# Substitutions in a nanobody against an ASCH domain protein

The starting design was a 126-residue nanobody modelled against an ASCH domain-containing protein from Alphaproteobacteria.

Target: MADTIPAITVWQPWATLIALKLKPWEFRKWPAPKSLVGRRLAIHAGARPMKKDELKELLLMLRKEGEMGTGLEVEPSIELLERCLAGLALPLSHIVCTVRLGTPILASQLPARYVDSDRINHQMFAWPMEEVRALEPPVPATGAQGFWNWKGADAHG

Starting nanobody: EVQLQASGGGLVQAGGSLRLSCAASGRTDSSARMAWFRQAPGKEREFVTAITRIYGLTSYTDSVKGRFTISRDNAKNTVYLEMNSLKPEDTAVYYCATQDPDTRGPFSYPSGYNYWGQGTQVTVSS

Structure prediction before any mutation:
């Protein structure tokens, strides 16, 4: 089991935002399973291509609502998204980082700086993305729904 | 363990330029960002700029936008701060900082960084 760790699939650009420590919270409707809290979790960028209109919407939110409305570091996230609109490709179907899964909290309990009012209504729990370690290069992998087990080319740690 | 060595400070006339360097040794965290903060006498340490290792994404405090440029050389584990159009208000000790995997927090808060260099003095005369 040393070469298998749990993984979740996240669409781009959100997976890369986690890998760059620009997105400290992953929002879900449920708390993470207690058995996974404190463990390494692989963040898998799914196969879904980024859509221009979704990038533009996120850019608009960043510019209008800032960190409060998005939970993101504003300026570096804007720069990344603008480069994506200009043709920067982010990894798809790859593990982009591992994180330690922190203890989930209710999204309404986040500091005001990180609270996304729309997310309180849709996503009840914030999963802390801690001890982020980006993979360089990212590692190819096919994802699955929910939590799945990533065998890893080298899960030596 | 990361050790940071900042250099390149000095005395310069208003309108002049300086280039600061911050060399890191022992750093292994590919997700880490590096930042510059500054502290003038009697004031709190304030954020100047930061850069990510991957993609080189940047953030700047408003008062330095357009005048200061951060860059990095990942092969040398070094960041640079090009400071142009310097003003007397830029006079401060400039500190570089970085983080380990355990560190979280906004780019602009000192609590987002847990390794700090010793600082280098920048003095801008009128």
């Amino acid at each position: 089991m040393a070469d298998t760790i749990p993984a979740i699939t996240v669409w781009q650009p959100w997976a890369t935002l986690i890998a760059l420590k620009l997105k400290p919270w992953e929002f879900r409707k449920w708390p993470a399973p207690k058995s996974l809290v404190g463990r390494r979790l692989a963040i898998h960028a799914g196969a879904r291509p980024m859509k221009k209109d979704e990038l533009k919407e996120l850019l608009l939110m960043l510019r209008k609502e800032g960190e409060m409305g998005t939970g993101l570091e504003v300026e570096p996230s804007i720069e990344l998204l603008e480069r994506c609109l200009a043709g920067l490709a982010l990894p798809l179907s790859h593990i982009v980082c591992t994180v330690r899964l922190g203890t989930p909290i209710l999204a309404s309990q986040l500091p005001a700086r990180y609270v996304d009012s729309d997310r309180i209504n849709h996503q009840m729990f914030a999963w802390p993305m801690e001890e982020v370690r980006a993979l360089e290069p990212p590692v190819p992998a096919t994802g699955a729904q929910g939590f799945w087990n990533w065998k890893g080319a080298d899960a030596h740690g | 363990e990361v050790q940071l060595q900042a250099s390149g400070g000095g005395l310069v006339q208003a309108g002049g330029s300086l280039r600061l360097s911050c060399a890191a040794s022992g750093r292994t965290d590919s997700s880490a960002r590096m930042a510059w903060f500054r502290q003038a006498p009697g004031k709190e340490r304030e954020f100047v700029t930061a850069i990510t290792r991957i993609y080189g994404l940047t953030s700047y405090t408003d008062s330095v936008k357009g005048r200061f440029t951060i860059s990095r050389d990942n092969a040398k584990n070094t960041v640079y701060l090009e400071m142009n159009s310097l003003k007397p208000e830029d006079t401060a000790v400039y500190y570089c900082a970085t983080q380990d995997p355990d560190t979280r927090g906004p780019f602009s808060y000192p609590s987002g960084y847990n390794y700090w260099g010793q600082g280098t003095q920048v003095t801008v005369s009128s």

All structures and outcomes here were computed, and none was tested experimentally. Numbering is sequential along each chain and follows no antibody scheme.

In CDR2, I54, Y55 and L57 covered a leucine-rich target surface, and R53 formed a salt bridge with target E136. Framework K65 paired with target E75. CDR3 reached the target loops around K21 and E131 and set its F107 against target L22, E73 and P76.

Each variant was made from and compared with the reference, meaning the best design up to that point.

## I54V, P106V and Y109D

I54 rested on target L20 and E136, P106 grazed target E73 and R113, and Y109 had no lasting contact. The variant ranked worse. V54 kept both partners, and V106 settled against target E73. The shorter V54 may have filled its site less well, but no substitution was isolated.

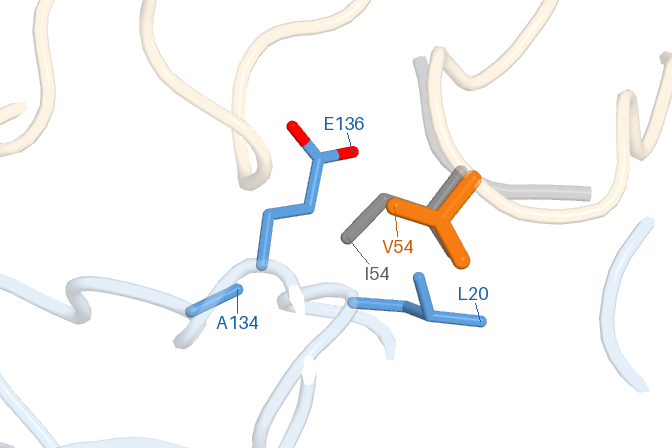
I54V beside target L20, A134 and E136, with the old side chain gray, the new one orange and target residues blue. Throughout, dashed lines are the polar contacts of just the one model drawn; the description keeps to bonds found in a majority of the models.

## P101N and P106I

P101 lay against target E131 and R133, sharing a backbone hydrogen bond with the former, while P106 sat at the interface's edge. Predicted binding was about the same, and the reference stayed. N101 reproduced proline's contacts and I106 only brushed target E73, suggesting that neither proline ring was essential.

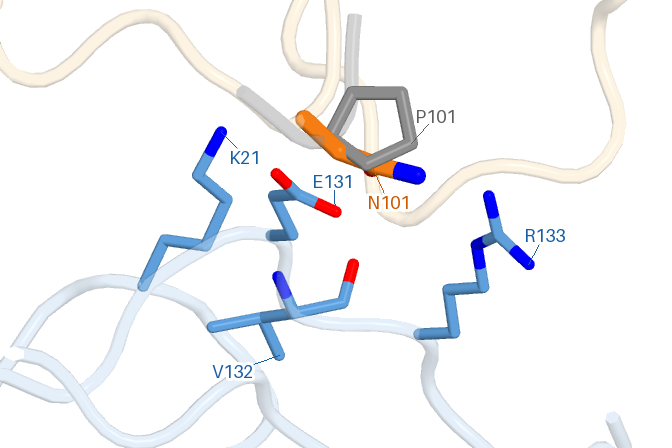
P101N with target K21, E131, V132 and R133.

## R33E, P101Q and F107K

R33 in CDR1 grazed target K21, P101 met target E131 and R133, and F107 covered target L22, E73 and P76. The combination was computed to be highly unfavorable, and the nanobody could not be placed reliably. Putting a charge where a ring had covered nonpolar surface was one plausible cause.

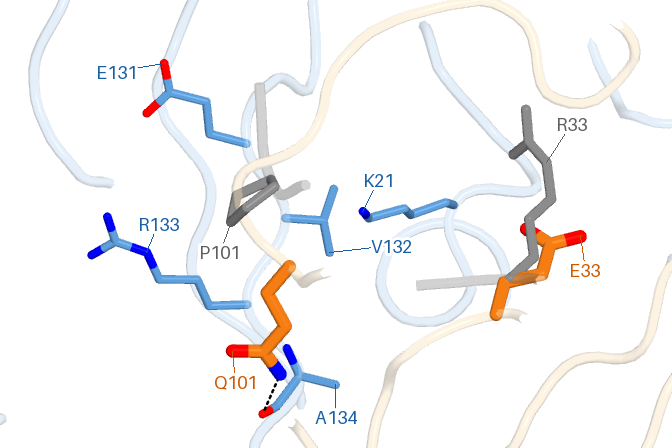
P101Q and R33E with target K21 and E131 to A134.

## D29V and S59K

D29 in CDR1 had no regular partner, while S59 in CDR2 hydrogen-bonded to target E75. This variant was predicted to bind far more weakly, with no dependable pose. Although the target was acidic nearby, lysine may have been too long for the serine's space.

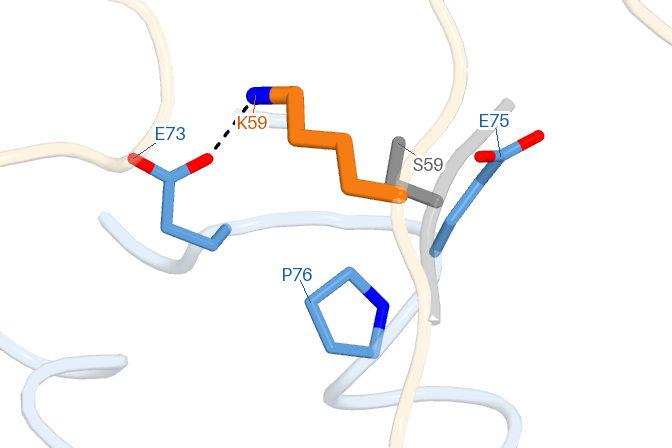
S59K near target E73, E75 and P76.

## S31G and Y55L

S31 in CDR1 made no consistent contact. Y55 nestled among target T16, L20, L88 and L90, and its backbone hydrogen-bonded to target R83. The pair was expected to hurt greatly and left the binding mode uncertain. Leucine may have covered too little of the patch, or glycine may have loosened CDR1.

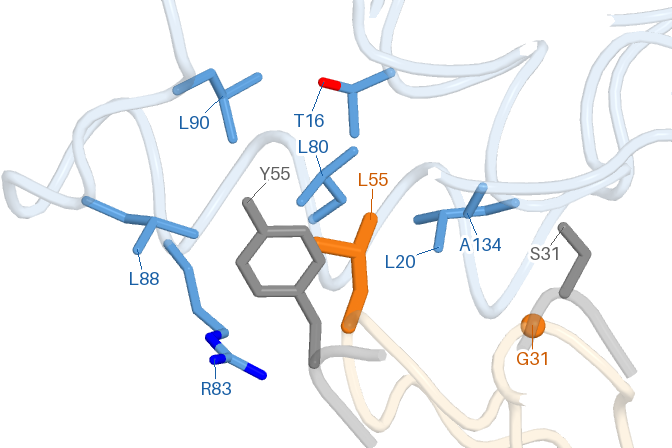
Y55L and S31G overlaid on the reference pose, with target T16, L20, R83, L88 and L90.

## T58W, P101I and P106A

T58 in CDR2 hydrogen-bonded to target E79 through both backbone and side chain. P101 met target E131 and R133, and P106 was peripheral. The variant was predicted to bind worse. W58 kept the bonds to target E79 and added packing, but I101 touched only target R133. Losing the backbone bond to target E131 may have contributed.

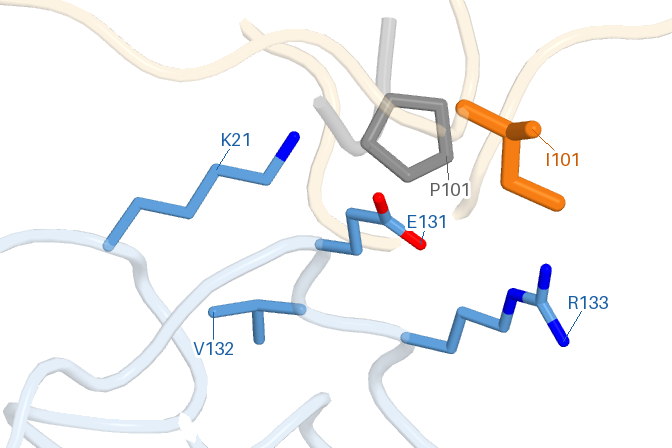
P101I beside target K21, E131, V132 and R133.

## Y55K

This substitution replaced the CDR2 ring lying on target T16, L20, L88 and L90. It ranked far worse, and no reliable complex emerged. Burying lysine's charge among leucines would probably be costly, and its thin chain offers less packing surface than a ring.

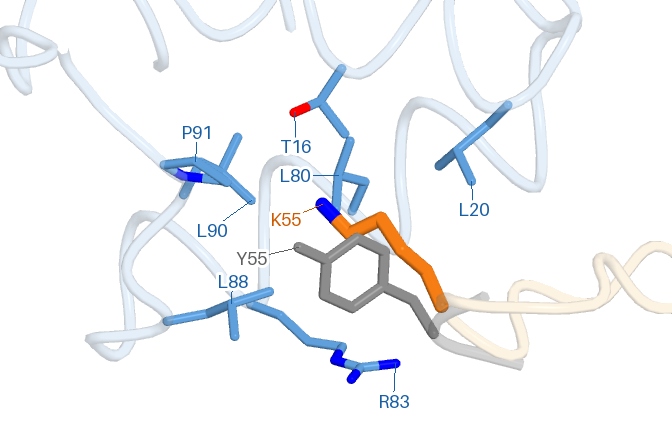
Y55K overlaid on the reference pose, with target T16, L20, L80, L88 and L90.

## Q99W

Q99 in CDR3 made only glancing contact with target K21. Tryptophan was computed to be unfavorable. W99 did lie against that lysine, so the added contact apparently failed to offset the cost of fitting a bulky ring into the loop.

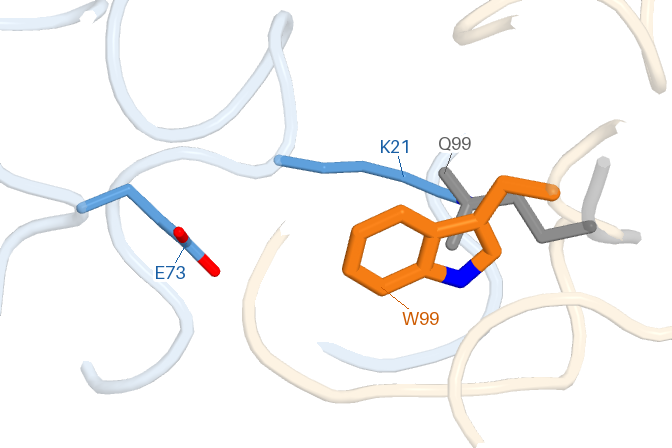
Q99W with target K21 and E73.

## Y55D

Aspartate took the place of the tyrosine on the target's leucine patch, next to target R83. Predicted binding was much weaker, and the placement became uncertain. Even with an arginine nearby, a short, charged side chain probably suited this nonpolar surface poorly.

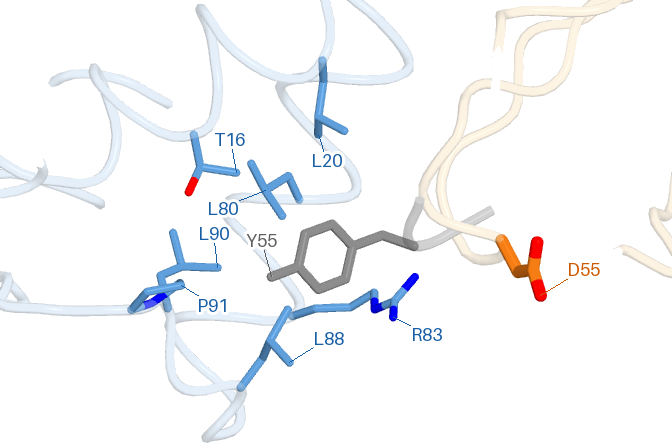
Y55D overlaid on the reference pose, with target L20, R83, L88 and L90.

## D29S and P106E

D29 lacked a stable contact, and P106 skimmed target E73 and R113. These substitutions were expected to hurt. S29 brushed target E136 and binder Q99 gained a hydrogen bond to target K21, but E106 came close to target E67. Repulsion between the two glutamates may have outweighed the gains.

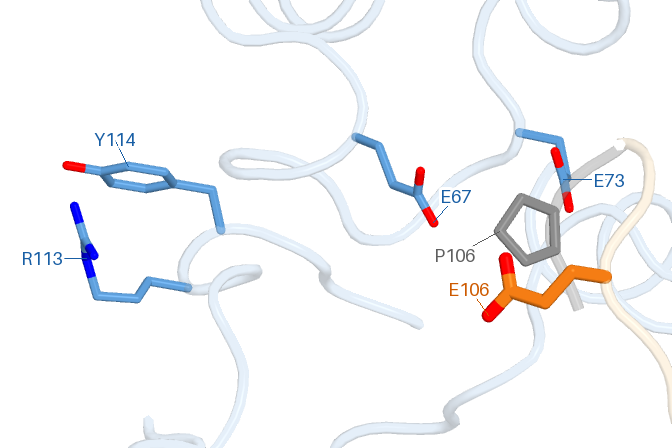
P106E with target E67, E73, R113 and Y114.

## L57F and R104S

L57 sat on the target helix at P76, E79 and L80, while R104 in CDR3 leaned on target E130. The variant ranked far worse and had no trustworthy pose. Phenylalanine may have crowded the helix, although removing a positive charge beside target E130 could also have mattered.

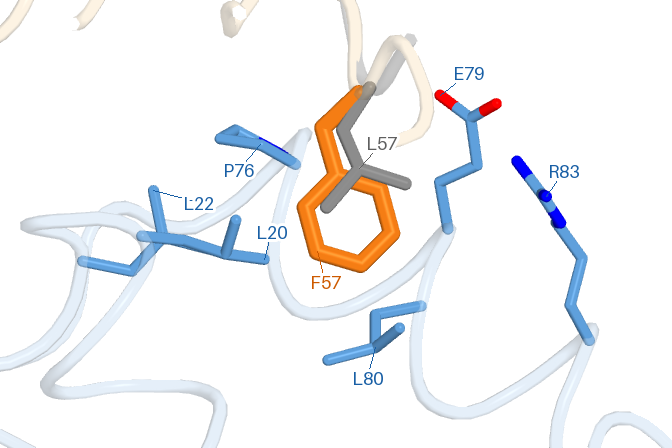
L57F overlaid on the reference pose, with target L20, L22, P76, E79 and L80.

## R53F, L57F and F107L

R53 paired with target E136, L57 lay on the helix, and F107 touched target L22, E73 and P76. Together the substitutions were predicted to make binding much worse. New contacts could not be assigned with confidence. The loss of the salt bridge or the reshaping of either hydrophobic contact could have been responsible.

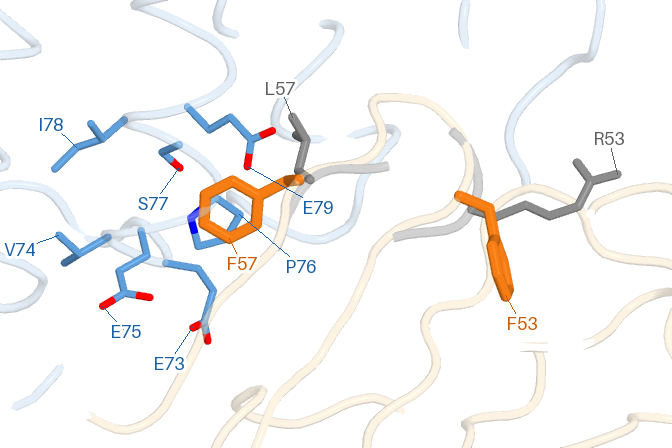
L57F and R53F overlaid on the reference pose, with target E73 to E79.

## Y55T and L57W

Y55 and L57 covered the target's leucine patch and adjoining helix. Replacing both was computed to be strongly unfavorable, with the docking left unresolved. Extra bulk at binder position 57 apparently could not make up for a smaller residue at 55, and may itself have clashed.

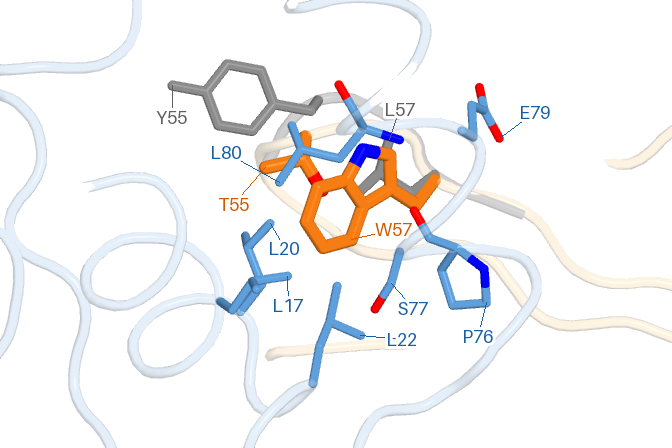
L57W and Y55T overlaid on the reference pose, with target L17, L20, L22, P76, E79 and L80.

## Y109Q

Y109 in CDR3 had no persistent contact with the target. The variant was predicted to bind better and became the reference. Q109 had no such contact either, so the interface did not directly explain the gain. An effect on the shape of CDR3 was possible.

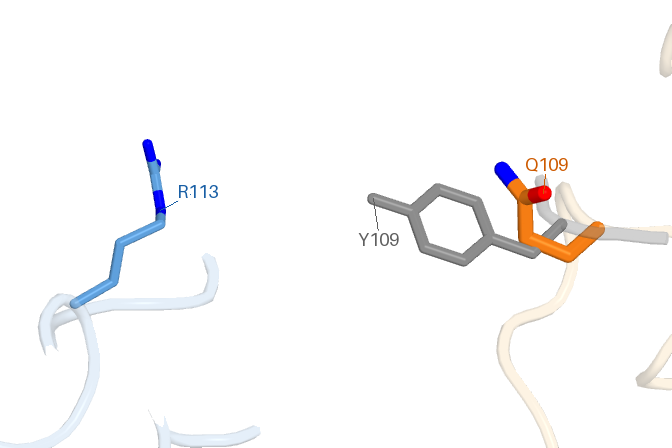
Y109Q with target R113.

## S31Y

In the new reference, S31 touched target K21 and hydrogen-bonded to the backbone of target V132. Tyrosine ranked far worse. Y31 held no steady contact and binder S30 left target E136, although the backbone of binder P101 gained a bond to target K21. The ring was probably too large for the serine's niche.

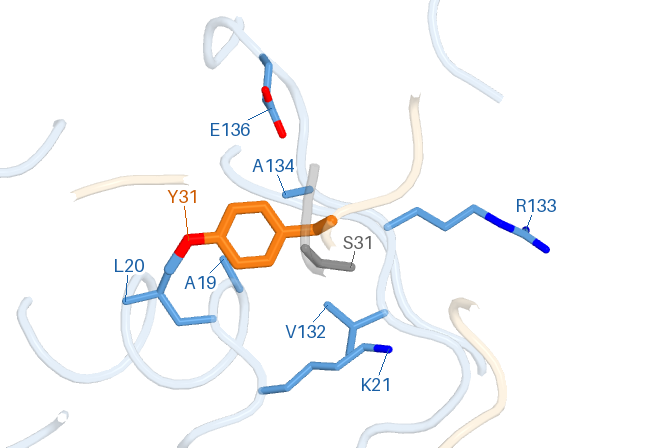
S31Y with target K21, V132, E136 and their neighbors.

## D100T and T103V

Both CDR3 residues hydrogen-bonded to target K21 through their backbones. The pair was expected to help and was carried forward. Both bonds survived, binder Q99 gained a hydrogen bond to target K21, and the charge of binder D102 no longer sat close to target E131. A less acidic loop may have settled better here, though neither substitution was tried alone.

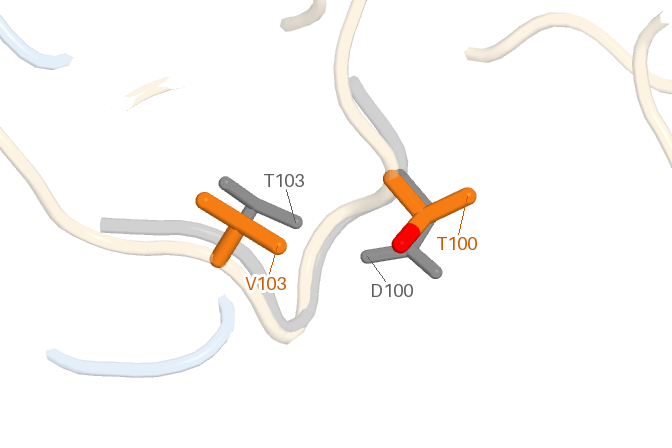
D100T and T103V, with no target residue near enough to draw.

## Q99D, D102S and P106G

Q99 touched and hydrogen-bonded to target K21, D102 lay against target E131, and P106 grazed target E73. This variant was predicted to bind more tightly and became the reference. D99 formed a salt bridge with target K21, while S102 and G106 made only faint contacts. Elsewhere, binder S59 met target P76, and binder R33 came near the like-charged target K21. Moving an acid from beside a glutamate to beside a lysine was a plausible explanation, but the three effects were not separated.

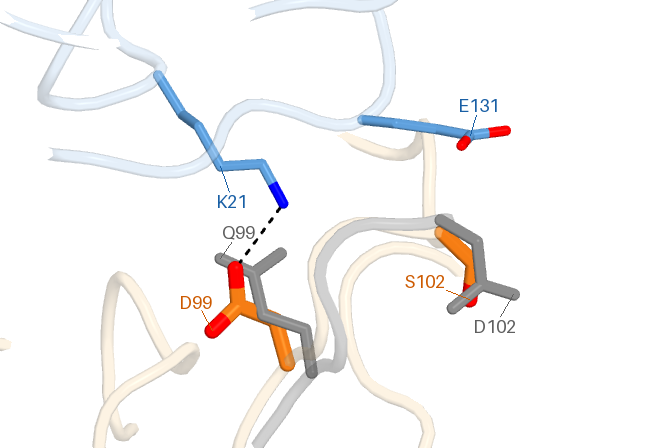
Q99D and D102S with target K21 and E131.

## The final design

The best design carried Q99D, D100T, D102S, T103V, P106G and Y109Q, all in CDR3. It ranked far better than the start, and its interface was predicted with confidence.

Final nanobody: EVQLQASGGGLVQAGGSLRLSCAASGRTDSSARMAWFRQAPGKEREFVTAITRIYGLTSYTDSVKGRFTISRDNAKNTVYLEMNSLKPEDTAVYYCATDTPSVRGGFSQPSGYNYWGQGTQVTVSS

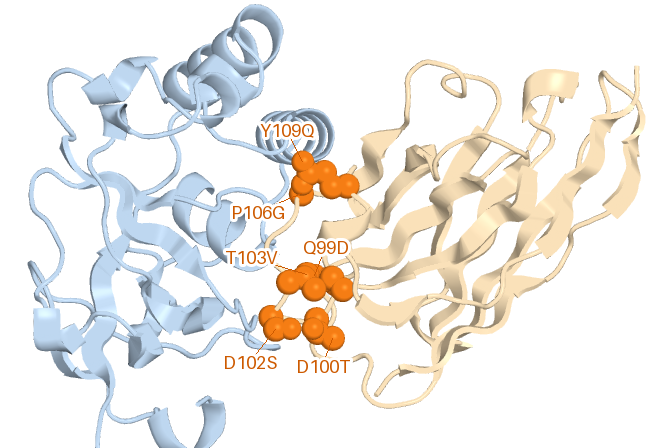
The final complex, with the target pale blue, the binder pale orange and side chains that differ from the start as orange spheres.

## What the predictions favored

The predictions favored a hydrophobic CDR2 core, with aromatic Y55 on target L20, L80, L88 and L90, flanked by aliphatic I54 and L57. In CDR3, F107 extended this coverage to target L22 and P76. The evidence was clearest for Y55, since the others were changed only in combinations.

Around that core, the best model paired opposite charges: binder R53 with target E136, binder K65 with target E75, binder R104 with target E130, and binder D99 with target K21. The backbones of binder T58, Y60 and T100 added hydrogen bonds. Glutamine was preferred to tyrosine at binder position 109, for reasons the contacts did not reveal.

In the binder, the predictions argued against a charge at 55 and a large ring at 31 or 99. With less certainty, because other substitutions accompanied them, they also disfavored aromatics at 57, lysine at 59 or 107, and acids at 102 or 106, where they faced target glutamates.